Mutating an antibody Fv against a WG repeat-containing protein

The target is a WG repeat-containing protein, or possibly one domain of it: MTTMTCIYASNLLNDAAFNVDSEYQCYRDENKKVFVVDNNGFHIELQSGFTGVDGKSVWGVQDDKGTYHFKRN

The starting antibody, numbered sequentially along each chain, is: VH: EVQLVQSGAEVKKPGDSLKISCKGSGYDFSIYDIGWVRQKPGKGLEWMGIIFPVISKERYSPSSLGQVSISVDKSISTAYLQWSSLKASDTAMYYCARTIQRRSRSAPETRFDYWGQGTLVTVSS VL: QSVLTQPPSVSAAPGQKVTISCSGSNSDFEKQGVSWYQQLPETAPKLLIYENNKRPSGIPDRFSGSKSGTSATLGITGLQTGDEADYYCGTYDKSLKTNVFGTGTKVTVL

The two are predicted to dock like this:
Amino acid sequence: MTTMTCIYASNLLNDAAFNVDSEYQCYRDENKKVFVVDNNGFHIELQSGFTGVDGKSVWGVQDDKGTYHFKRN
Amino acid sequence: EVQLVQSGAEVKKPGDSLKISCKGSGYDFSIYDIGWVRQKPGKGLEWMGIIFPVISKERYSPSSLGQVSISVDKSISTAYLQWSSLKASDTAMYYCARTIQRRSRSAPETRFDYWGQGTLVTVSS
Amino acid sequence: QSVLTQPPSVSAAPGQKVTISCSGSNSDFEKQGVSWYQQLPETAPKLLIYENNKRPSGIPDRFSGSKSGTSATLGITGLQTGDEADYYCGTYDKSLKTNVFGTGTKVTVL
């Protein structure tokens, strides 16, 4: 198990799933899919192919709470 | 063969402390979540709380908050439910159940797919 | 809201069908996944249905689930004496950030 840092959030909700600049635990399941665990204990599958603010490919997720980007640590 | 094996039955008096255990095997204990469920005599299932081993955090139902403690020791694949001072109303069967709490784009999902055999706690004066 | 209401009991003869309702009053219930559990006498609960209508491996297809609006339904066809048990629905309540079980339904085989 490793960590990832949230580097972008599309909005800043009071109950945000991820906080910018915070570290989150990360793992791969048996199907090689990448998951992070959010502030509320939800296991969230990350996708590759999001475009970061620097124009480079990043890991991310878009859901009902917003769009979040992560970097490996 | 996923298994959750709970500690044995307990007979206690009001005011006693107690810590009961739930040991998981046959899966990656550090990834999956563990919920605790109470069933008072002749009553239905009542969710008490959950522990998320990945983040070492717990969450309680409103009725359980401040009444019990949930914890985990990942090194021995074991979750705990603990009282500092038992009451007669704590008499119940206590189950642990495995889940993986996921959230997709549209909905949260929780399913308790494997259950321990239960620990009967009897509190009487 | 955190109450999932079920009828206290249902009964039918062997081979017949029973249905069990699970009603939530919270407007978020429509977007919440529902699971169903069987508790045979003197045993731990067992998962029957998850995500409204999916069966885990080993659960026969005579158990089915559906959900519409604020109501979910468990169906049991070809009722057998071994189906005599208590049945509970469950969901994650978004507003309380807590899991919740239904009030329970006793199925009696006549």
């Amino acid at each position: 198990m490793t960590t990832m840092t949230c580097i972008y959030a599309s909005n800043l909700l009071n109950d945000a799933a991820f906080n910018v600049d915070s570290e989150y635990q990360c793992y791969r399941d048996e199907n090689k899919k990448v998951f992070v665990v959010d502030n509320n204990g939800f296991h969230i599958e990350l996708q590759s192919g999001f475009t970061g603010v620097d124009g480079k490919s990043v890991w991310g997720v878009q859901d009902d709470k917003g769009t979040y980007h992560f970097k490996r640590n | 063969e996923v298994q959750l094996v709970q500690s044995g039955a307990e007979v206690k008096k009001p005011g006693d402390s107690l810590k009961i255990s739930c040991k998981g095997s046959g899966y990656d204990f550090s990834i999956y979540d563990i919920g605790w469920v109470r069933q008072k005599p002749g009553k239905g299932l009542e969710w008490m709380g959950i522990i998320f081993p990945v983040i070492s955090k717990e969450r309680y139902s409103p009725s359980s908050l401040g009444q019990v403690s949930i914890s985990v020791d990942k090194s021995i694949s074991t979750a705990y439910l603990q009282w500092s001072s038992l009451k007669a109303s704590d008499t119940a069967m206590y189950y642990c159940a495995r889940t993986i709490q996921r959230r997709s784009r549209s909905a949260p999902e929780t399913r308790f797919d494997y259950w321990g055999q239960g620990t009967l706690v009897t509190v009487s004066s | 809201q955190s109450v999932l209401t079920q009828p206290p009991s249902v009964s039918a003869a062997p081979g017949q069908k029973v249905t069990i309702s699970c009603s939530g009053s919270n407007s978020d219930f429509e977007k919440q996944g529902v699971s169903w559990y069987q508790q045979l006498p003197e045993t731990a609960p067992k998962l029957l249905i998850y995500e409204n209508n999916k069966r885990p491996s080993g659960i026969p297809d005579r158990f089915s689930g559906s959900k519409s609006g604020t109501s979910a339904t468990l169906g049991i066809t070809g009722l057998q004496t071994g189906d005599e048990a208590d049945y509970y629905c469950g969901t994650y309540d978004k507003s309380l950030k807590t899991n919740v079980f239904g009030t329970g339904t006793k199925v009696t085989v006549l």

Every structure and outcome here is a computer prediction, and none has been confirmed by experiment.

Q: What is the verdict on VH Arg105 to Gly with VH Thr110 to Val?

A: Beneficial, by prediction. Arg105 only grazes the target's Gln62, Asp63 and Asp64, and Gly still grazes both aspartates. Neither residue at 110 makes steady contact. Elsewhere, VH Val54 gains target Tyr27 and VH Ile55 gains target Gln25, perhaps because a more flexible CDR-H3 lets the antibody settle. Both mutations enter the parent, the best design so far, on which each candidate is built.

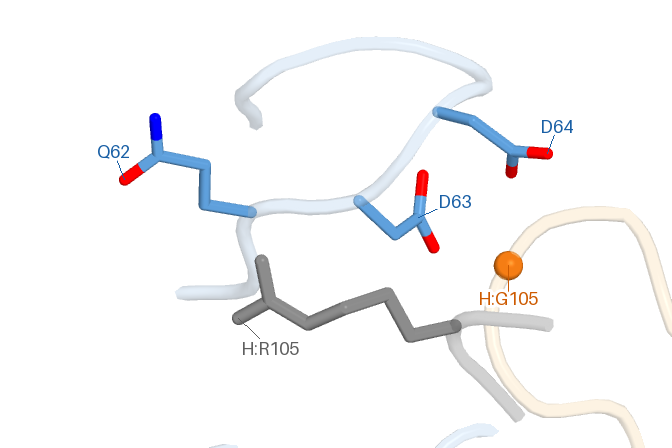
VH Arg105 to Gly near target Gln62, Asp63 and Asp64, with the old side chain gray, the new one orange and target residues blue. Throughout, dashed lines are the polar contacts of just the one model drawn; some don't hold up in repeat predictions, and the text doesn't count them.

Q: Were the antibody to carry VH Phe52 to Ile, VH Arg102 to Ile and VL Thr98 to Met, how would it fare?

A: Likely better than the parent. In CDR-H2, Ile52 rests on target Gly41 as Phe did. Position 102 gives up its packing on target Phe35, and VL 98 stays clear of the target. VH Arg103 gains a backbone-to-backbone hydrogen bond with target His43, which may help anchor CDR-H3. The credit cannot be divided, and all three carry forward.

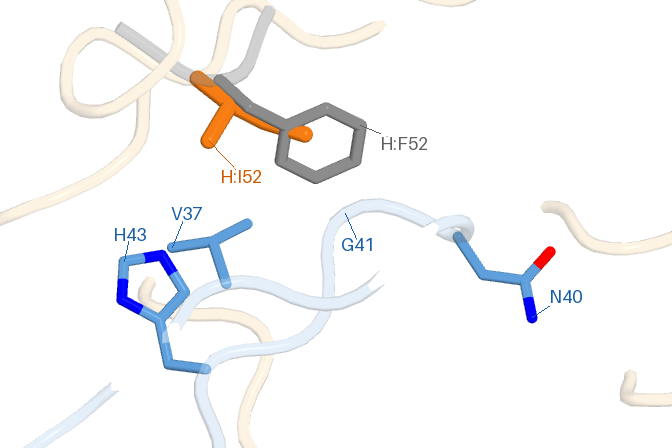
VH Phe52 to Ile beside target Val37, Asn40, Gly41 and His43.

Q: In what direction, if any, would VH Asp33 to Asn, Val54 to Gln and Ile55 to Leu move binding?

A: Sharply downward, in the prediction. In the parent, Asp33 hydrogen-bonds to target His43, while Val54 and Ile55 cover a patch formed by target Met1, Gln25, Tyr27 and Val37. The candidate yields no reliable bound arrangement, so its contacts are unknown. Removing a charge and disturbing a hydrophobic pair could each cost something. The parent stays.

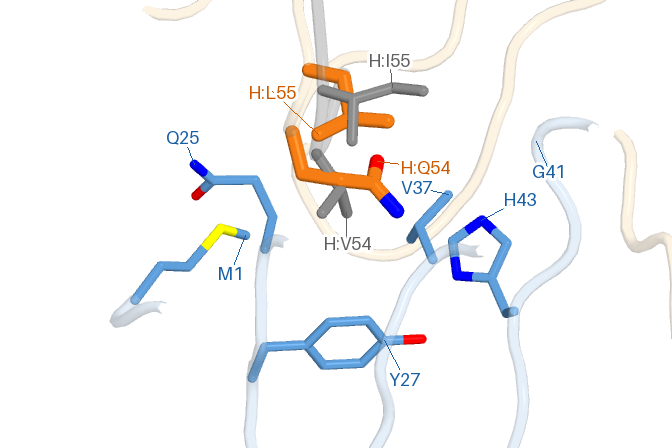
VH Val54 to Gln and Ile55 to Leu, laid onto the parent's pose near target Met1, Gln25, Tyr27 and Val37.

Q: Would VH Ile31 to Leu with VL Tyr92 to Arg compromise the hold on the target?

A: Unlikely; the predicted hold stays about the same. Leu31 in CDR-H1 still meets target Tyr27, and Arg92 in CDR-L3 still lies against target Phe42, as its long side chain allows. New hydrogen bonds join VH Tyr32 to target Glu30 and VH Gln101 to the target's Gly41 backbone. However, VH Ile100 leaves target His43, and VL Lys94 nears the like-charged target Lys65. These shifts may cancel, and neither mutation is kept.

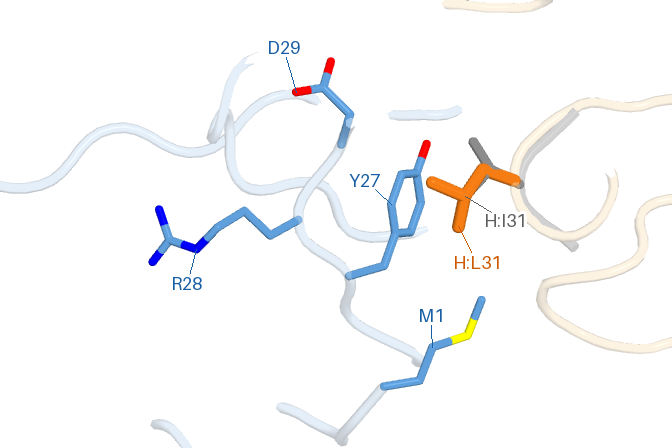
VH Ile31 to Leu beside target Tyr27, Arg28 and Asp29.

Q: Should VH Ile52 to Leu with VH Gln101 to Val be considered a gain-of-binding variant?

A: No, it is predicted to lose a great deal. Leu52 still touches target Gly41, and Val101 retains both the packing on target Phe42 and the backbone bond to target His43. CDR-H1 even adds contacts with target Asp29 and Glu30. The contacts do not explain this loss, and the pair is dropped.

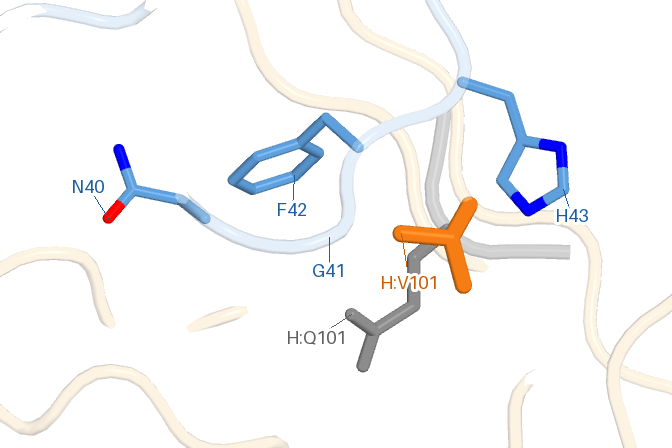
VH Gln101 to Val beside target Gly41, Phe42 and His43.

Q: And the verdict on VH Val54 to Gln with VH Arg103 to Lys?

A: Strongly detrimental, by prediction. Lys103 keeps the packing on target Phe42 and Ile44 and the backbone bond, but loses arginine's salt bridges to target Asp38 and Asp63. Positive charge alone seems insufficient, perhaps because lysine lacks arginine's reach and broad hydrogen-bonding tip. Gln54 touches the same residues as Val but puts a polar amide on a largely hydrophobic patch, and VH Ile55 loses target Gln25. Either mutation could be responsible, and neither is kept.

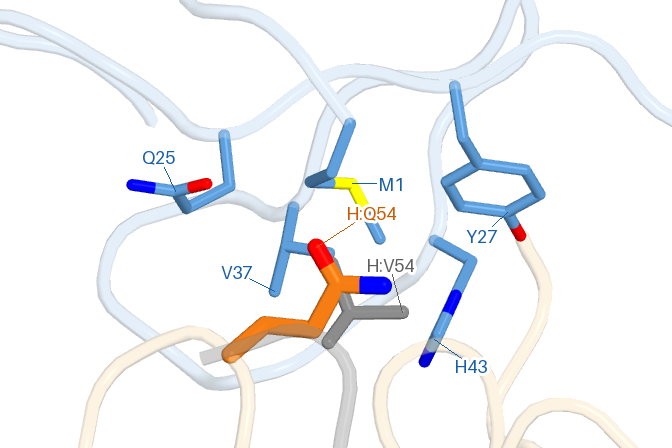
VH Val54 to Gln among target Met1, Gln25, Tyr27 and Val37.

Q: With VL Asn53 to Ser, how would the antibody fare?

A: Likely on par with the parent. Neither side chain at this CDR-L2 position steadily touches the target, so exchanging small polar residues presumably matters little. Asn53 stays.

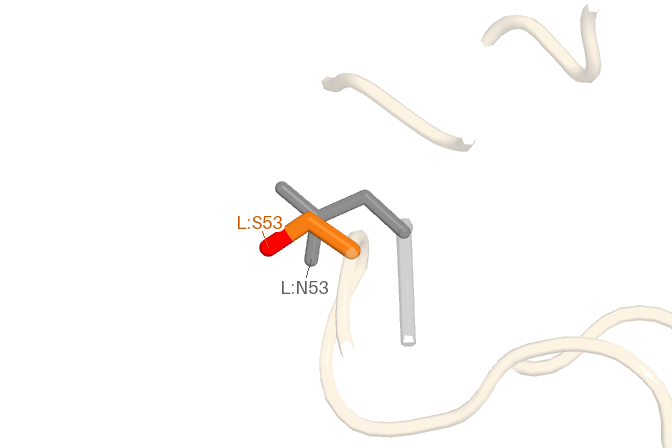
VL Asn53 to Ser, with no target residue close enough to draw.

Q: Which way, if any, would VH Ser30 to Trp, VH Arg103 to Tyr and VL Tyr92 to Phe move binding?

A: Downward, as modelled. Trp30 packs against target Met1 and Tyr27, where Ser merely brushed Met1, and Phe92 keeps target Phe42. Tyr103 hydrogen-bonds to target Asp64 but cannot form the salt bridges, and VH Ile100 loses target His43. The added aromatic surface apparently fails to repay these losses, so the parent stands.

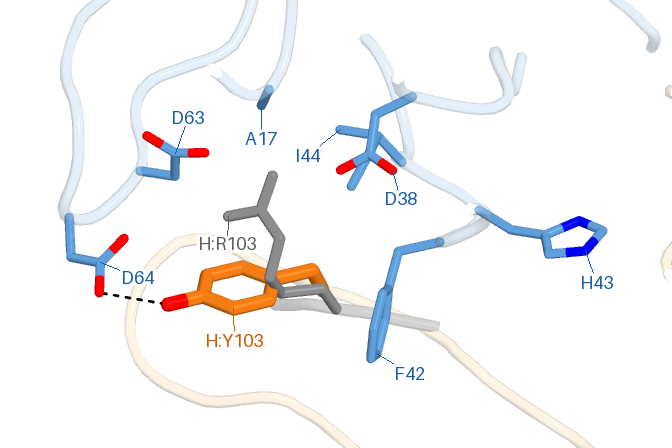
VH Arg103 to Tyr near target Asp38, Phe42, Ile44, Asp63 and Asp64.

Q: Would VH Ser30 to His with VH Asp33 to Arg compromise the hold?

A: Yes, severely, according to the prediction. His30 makes no steady contact. Arg33 gives up target His43, instead touching target Phe42 and bonding to the backbone of target Asn40 and Gly41. The whole pose shifts, pulling VH Ile31 off target Tyr27 and VH Ile52 off Gly41. A long positive side chain probably fits poorly where a short acid met histidine. Both mutations are discarded.

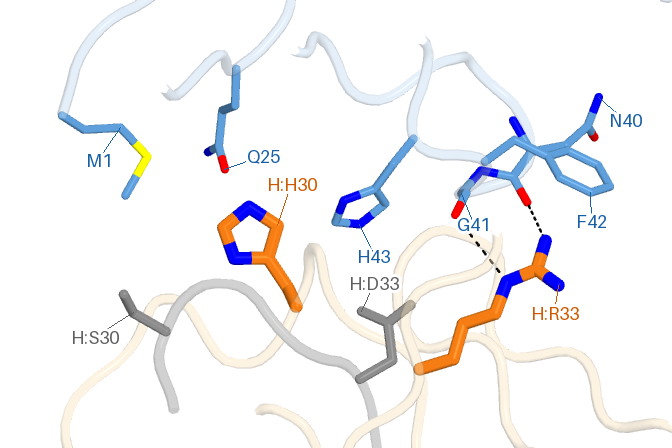
VH Asp33 to Arg and Ser30 to His near target Met1, Asn40, Gly41, Phe42 and His43.

Q: Is VH Lys57 to Val with VH Ser106 to Gly a gain-of-binding variant?

A: No, it is predicted to be neutral. Position 57 has no steady contact either way. Gly106 lacks the hydroxyl with which Ser hydrogen-bonds to target Asp64, suggesting that this bond to a target loop contributes little. The parent is unchanged.

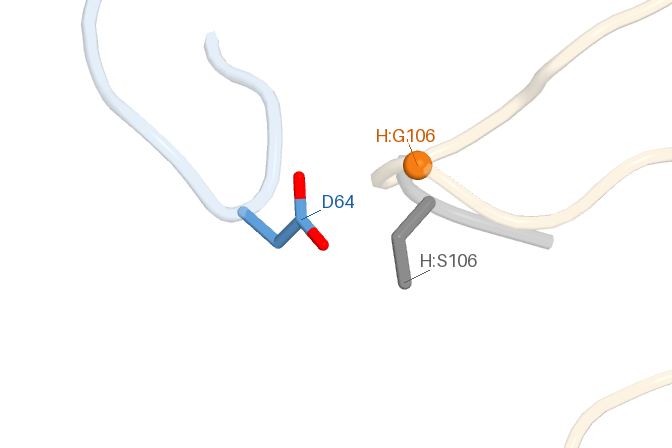
VH Ser106 to Gly beside target Asp64.

Q: What is the verdict on VH Ile31 to Val with VL Tyr92 to Leu?

A: Very detrimental, in the prediction. The smaller side chains still reach target Tyr27 and Phe42, respectively, and VL Lys97 gains target Asn40, but VH Pro108 loses Phe42. Since Leu31 with Arg92 was tolerated, reduced bulk at one or both sites may loosen the packing. Neither mutation is kept.

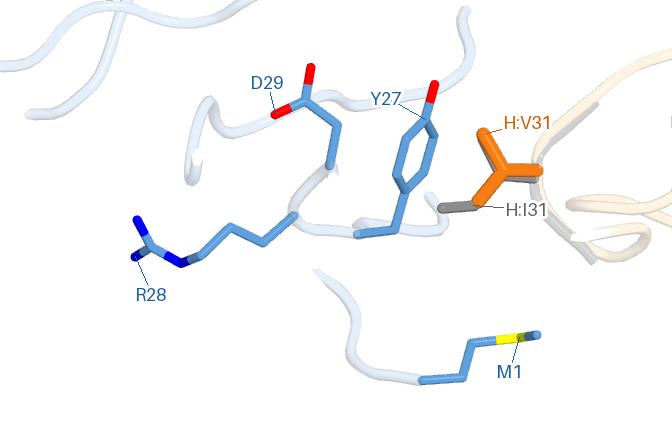
VH Ile31 to Val beside target Tyr27, Arg28 and Asp29.

Q: Were the antibody to carry VH Ser30 to Met, VH Pro108 to Ala and VL Tyr92 to Gly, how would it do?

A: Likely worse than the parent. Met30, like Ser, only skims target Met1. Ala108 and Gly92 both lose target Phe42, and VH Asp33, Val54 and Ile55 each lose some packing. Uncovering that hydrophobic ring is a plausible cost, although the drop is smaller than the previous candidate's, so bulk at VL 92 cannot be the whole story. The parent stays.

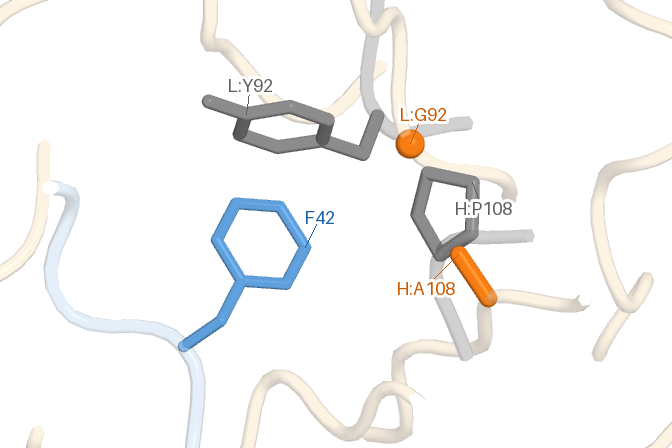
VH Pro108 to Ala and VL Tyr92 to Gly around target Phe42.

Q: In what direction, if any, would VH Asp33 to Ser, Ile52 to Val and Arg103 to Phe move binding?

A: Steeply downward, as computed. Val52 keeps target Gly41, but Ser33 loses target His43, and Phe103 loses both salt bridges and its packing on target Phe42. New hydrogen bonds to target Glu45 and the His43 backbone bond at 103 do not rescue it. Removing two charged anchors is the likely cause, and all three mutations are dropped.

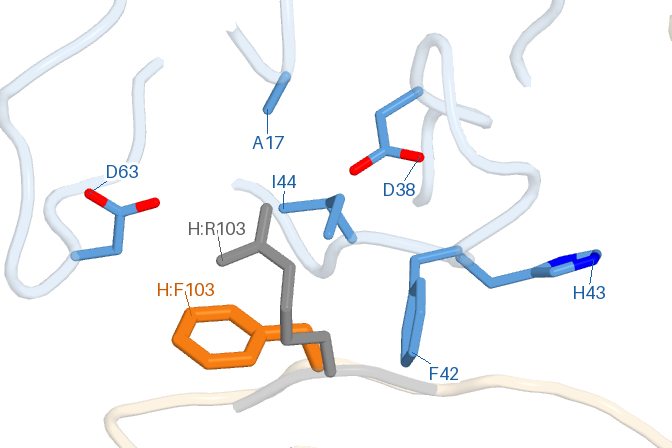
VH Arg103 to Phe near target Asp38, Phe42, His43, Ile44 and Asp63.

Q: Would VH Ile31 to Met compromise the hold?

A: Yes, it is predicted to weaken it greatly, and here one mutation bears the responsibility. Met31 still touches target Tyr27, while VH Val110 gains target Phe42. VH Ile100 loses target His43, but that also happened in the neutral Leu31 candidate, so the contacts explain little. Flexible, unbranched methionine may fit less snugly than isoleucine. Ile31 stays.

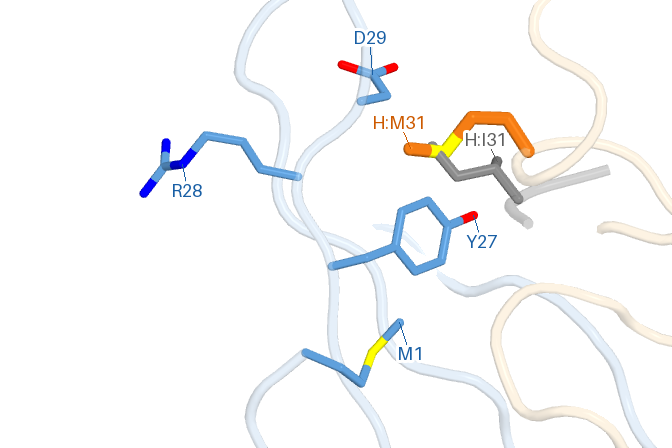
VH Ile31 to Met beside target Met1, Tyr27 and Asp29.

Q: Should VH Asp28 to Ile be considered a gain-of-binding variant?

A: Yes, it is predicted to gain binding. Asp28 has no steady contact, whereas Ile packs against target Glu30. Nearby, VH Ile31 adds target Asp29, and VH Tyr32 both packs on and hydrogen-bonds to Glu30. Replacing an acid with a hydrophobic side chain may relieve repulsion and let CDR-H1 close on this acidic stretch. This candidate becomes the parent.

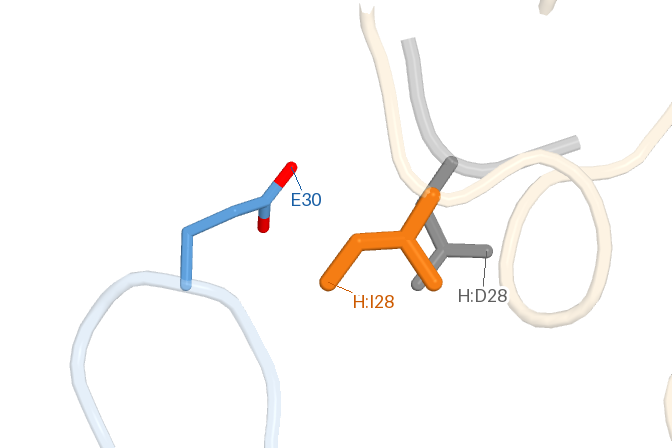
VH Asp28 to Ile beside target Glu30.

Q: What is the verdict on VH Ile31 to Leu, Tyr32 to Ser and Ile102 to Met?

A: Detrimental, by prediction. Leu31 keeps target Tyr27 but loses Asp29, and Ser32 appears too short to reach target Glu30. Met102 packs on target Phe35, which Ile only brushed, while VH Ser106 loses its backbone bond to target Asp64. Undoing the CDR-H1 contacts probably outweighs the added packing, and the parent stands.

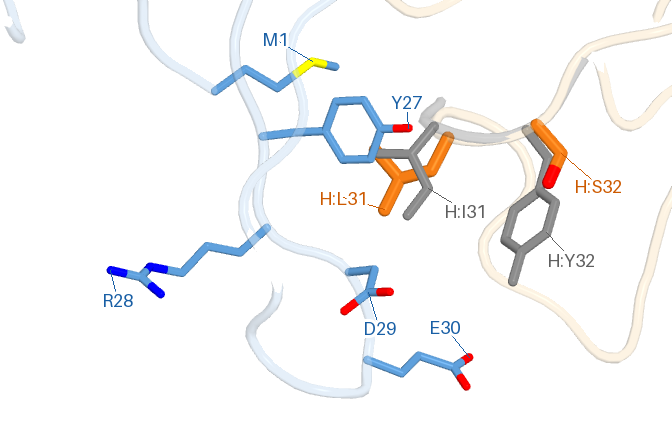
VH Ile31 to Leu and Tyr32 to Ser near target Tyr27, Asp29 and Glu30.

The best design overall is therefore the Asp28 to Ile candidate, which also carries VH Ile52, Ile102, Gly105 and Val110 and VL Met98. It is predicted to bind far better than the start, with a confidently modelled interface: VH: EVQLVQSGAEVKKPGDSLKISCKGSGYIFSIYDIGWVRQKPGKGLEWMGIIIPVISKERYSPSSLGQVSISVDKSISTAYLQWSSLKASDTAMYYCARTIQIRSGSAPEVRFDYWGQGTLVTVSS VL: QSVLTQPPSVSAAPGQKVTISCSGSNSDFEKQGVSWYQQLPETAPKLLIYENNKRPSGIPDRFSGSKSGTSATLGITGLQTGDEADYYCGTYDKSLKMNVFGTGTKVTVL

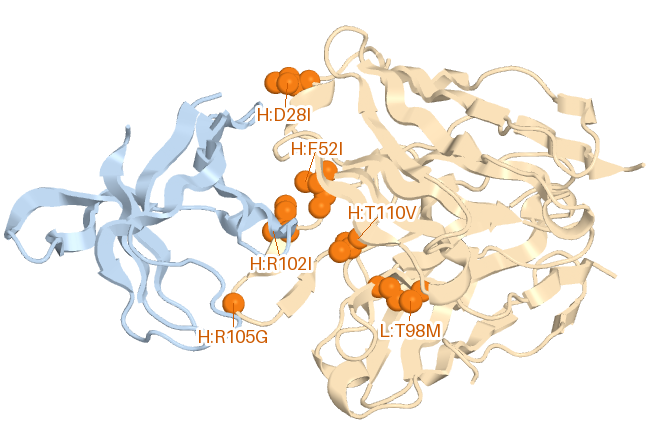
The final complex, with the target pale blue, the antibody pale orange and side chains that differ from the start as orange spheres.

The predictions favor a binder centered on the target's strand from Gly41 to Ile44. VH Gln101 and Arg103 pair with the His43 backbone, a short acid at VH 33 bonds to His43, and VH Ile52 rests on Gly41. VH Pro108 and VL Tyr92 cover Phe42, though arginine may also serve at VL 92. Arginine is favored at VH 103, where the final design keeps the salt bridge to target Asp38 despite lying near target Lys65. Every candidate replacing Asp33 or Arg103 fares worse, though always with other mutations present.

Alongside, the predictions favor branched hydrophobic residues at VH 31, 54 and 55 over target Tyr27 and Val37, with Ile28 and Tyr32 against target Glu30. They argue against an acid at VH 28 and methionine at VH 31 and, less directly, against glutamine at VH 54 or uncovering target Phe42.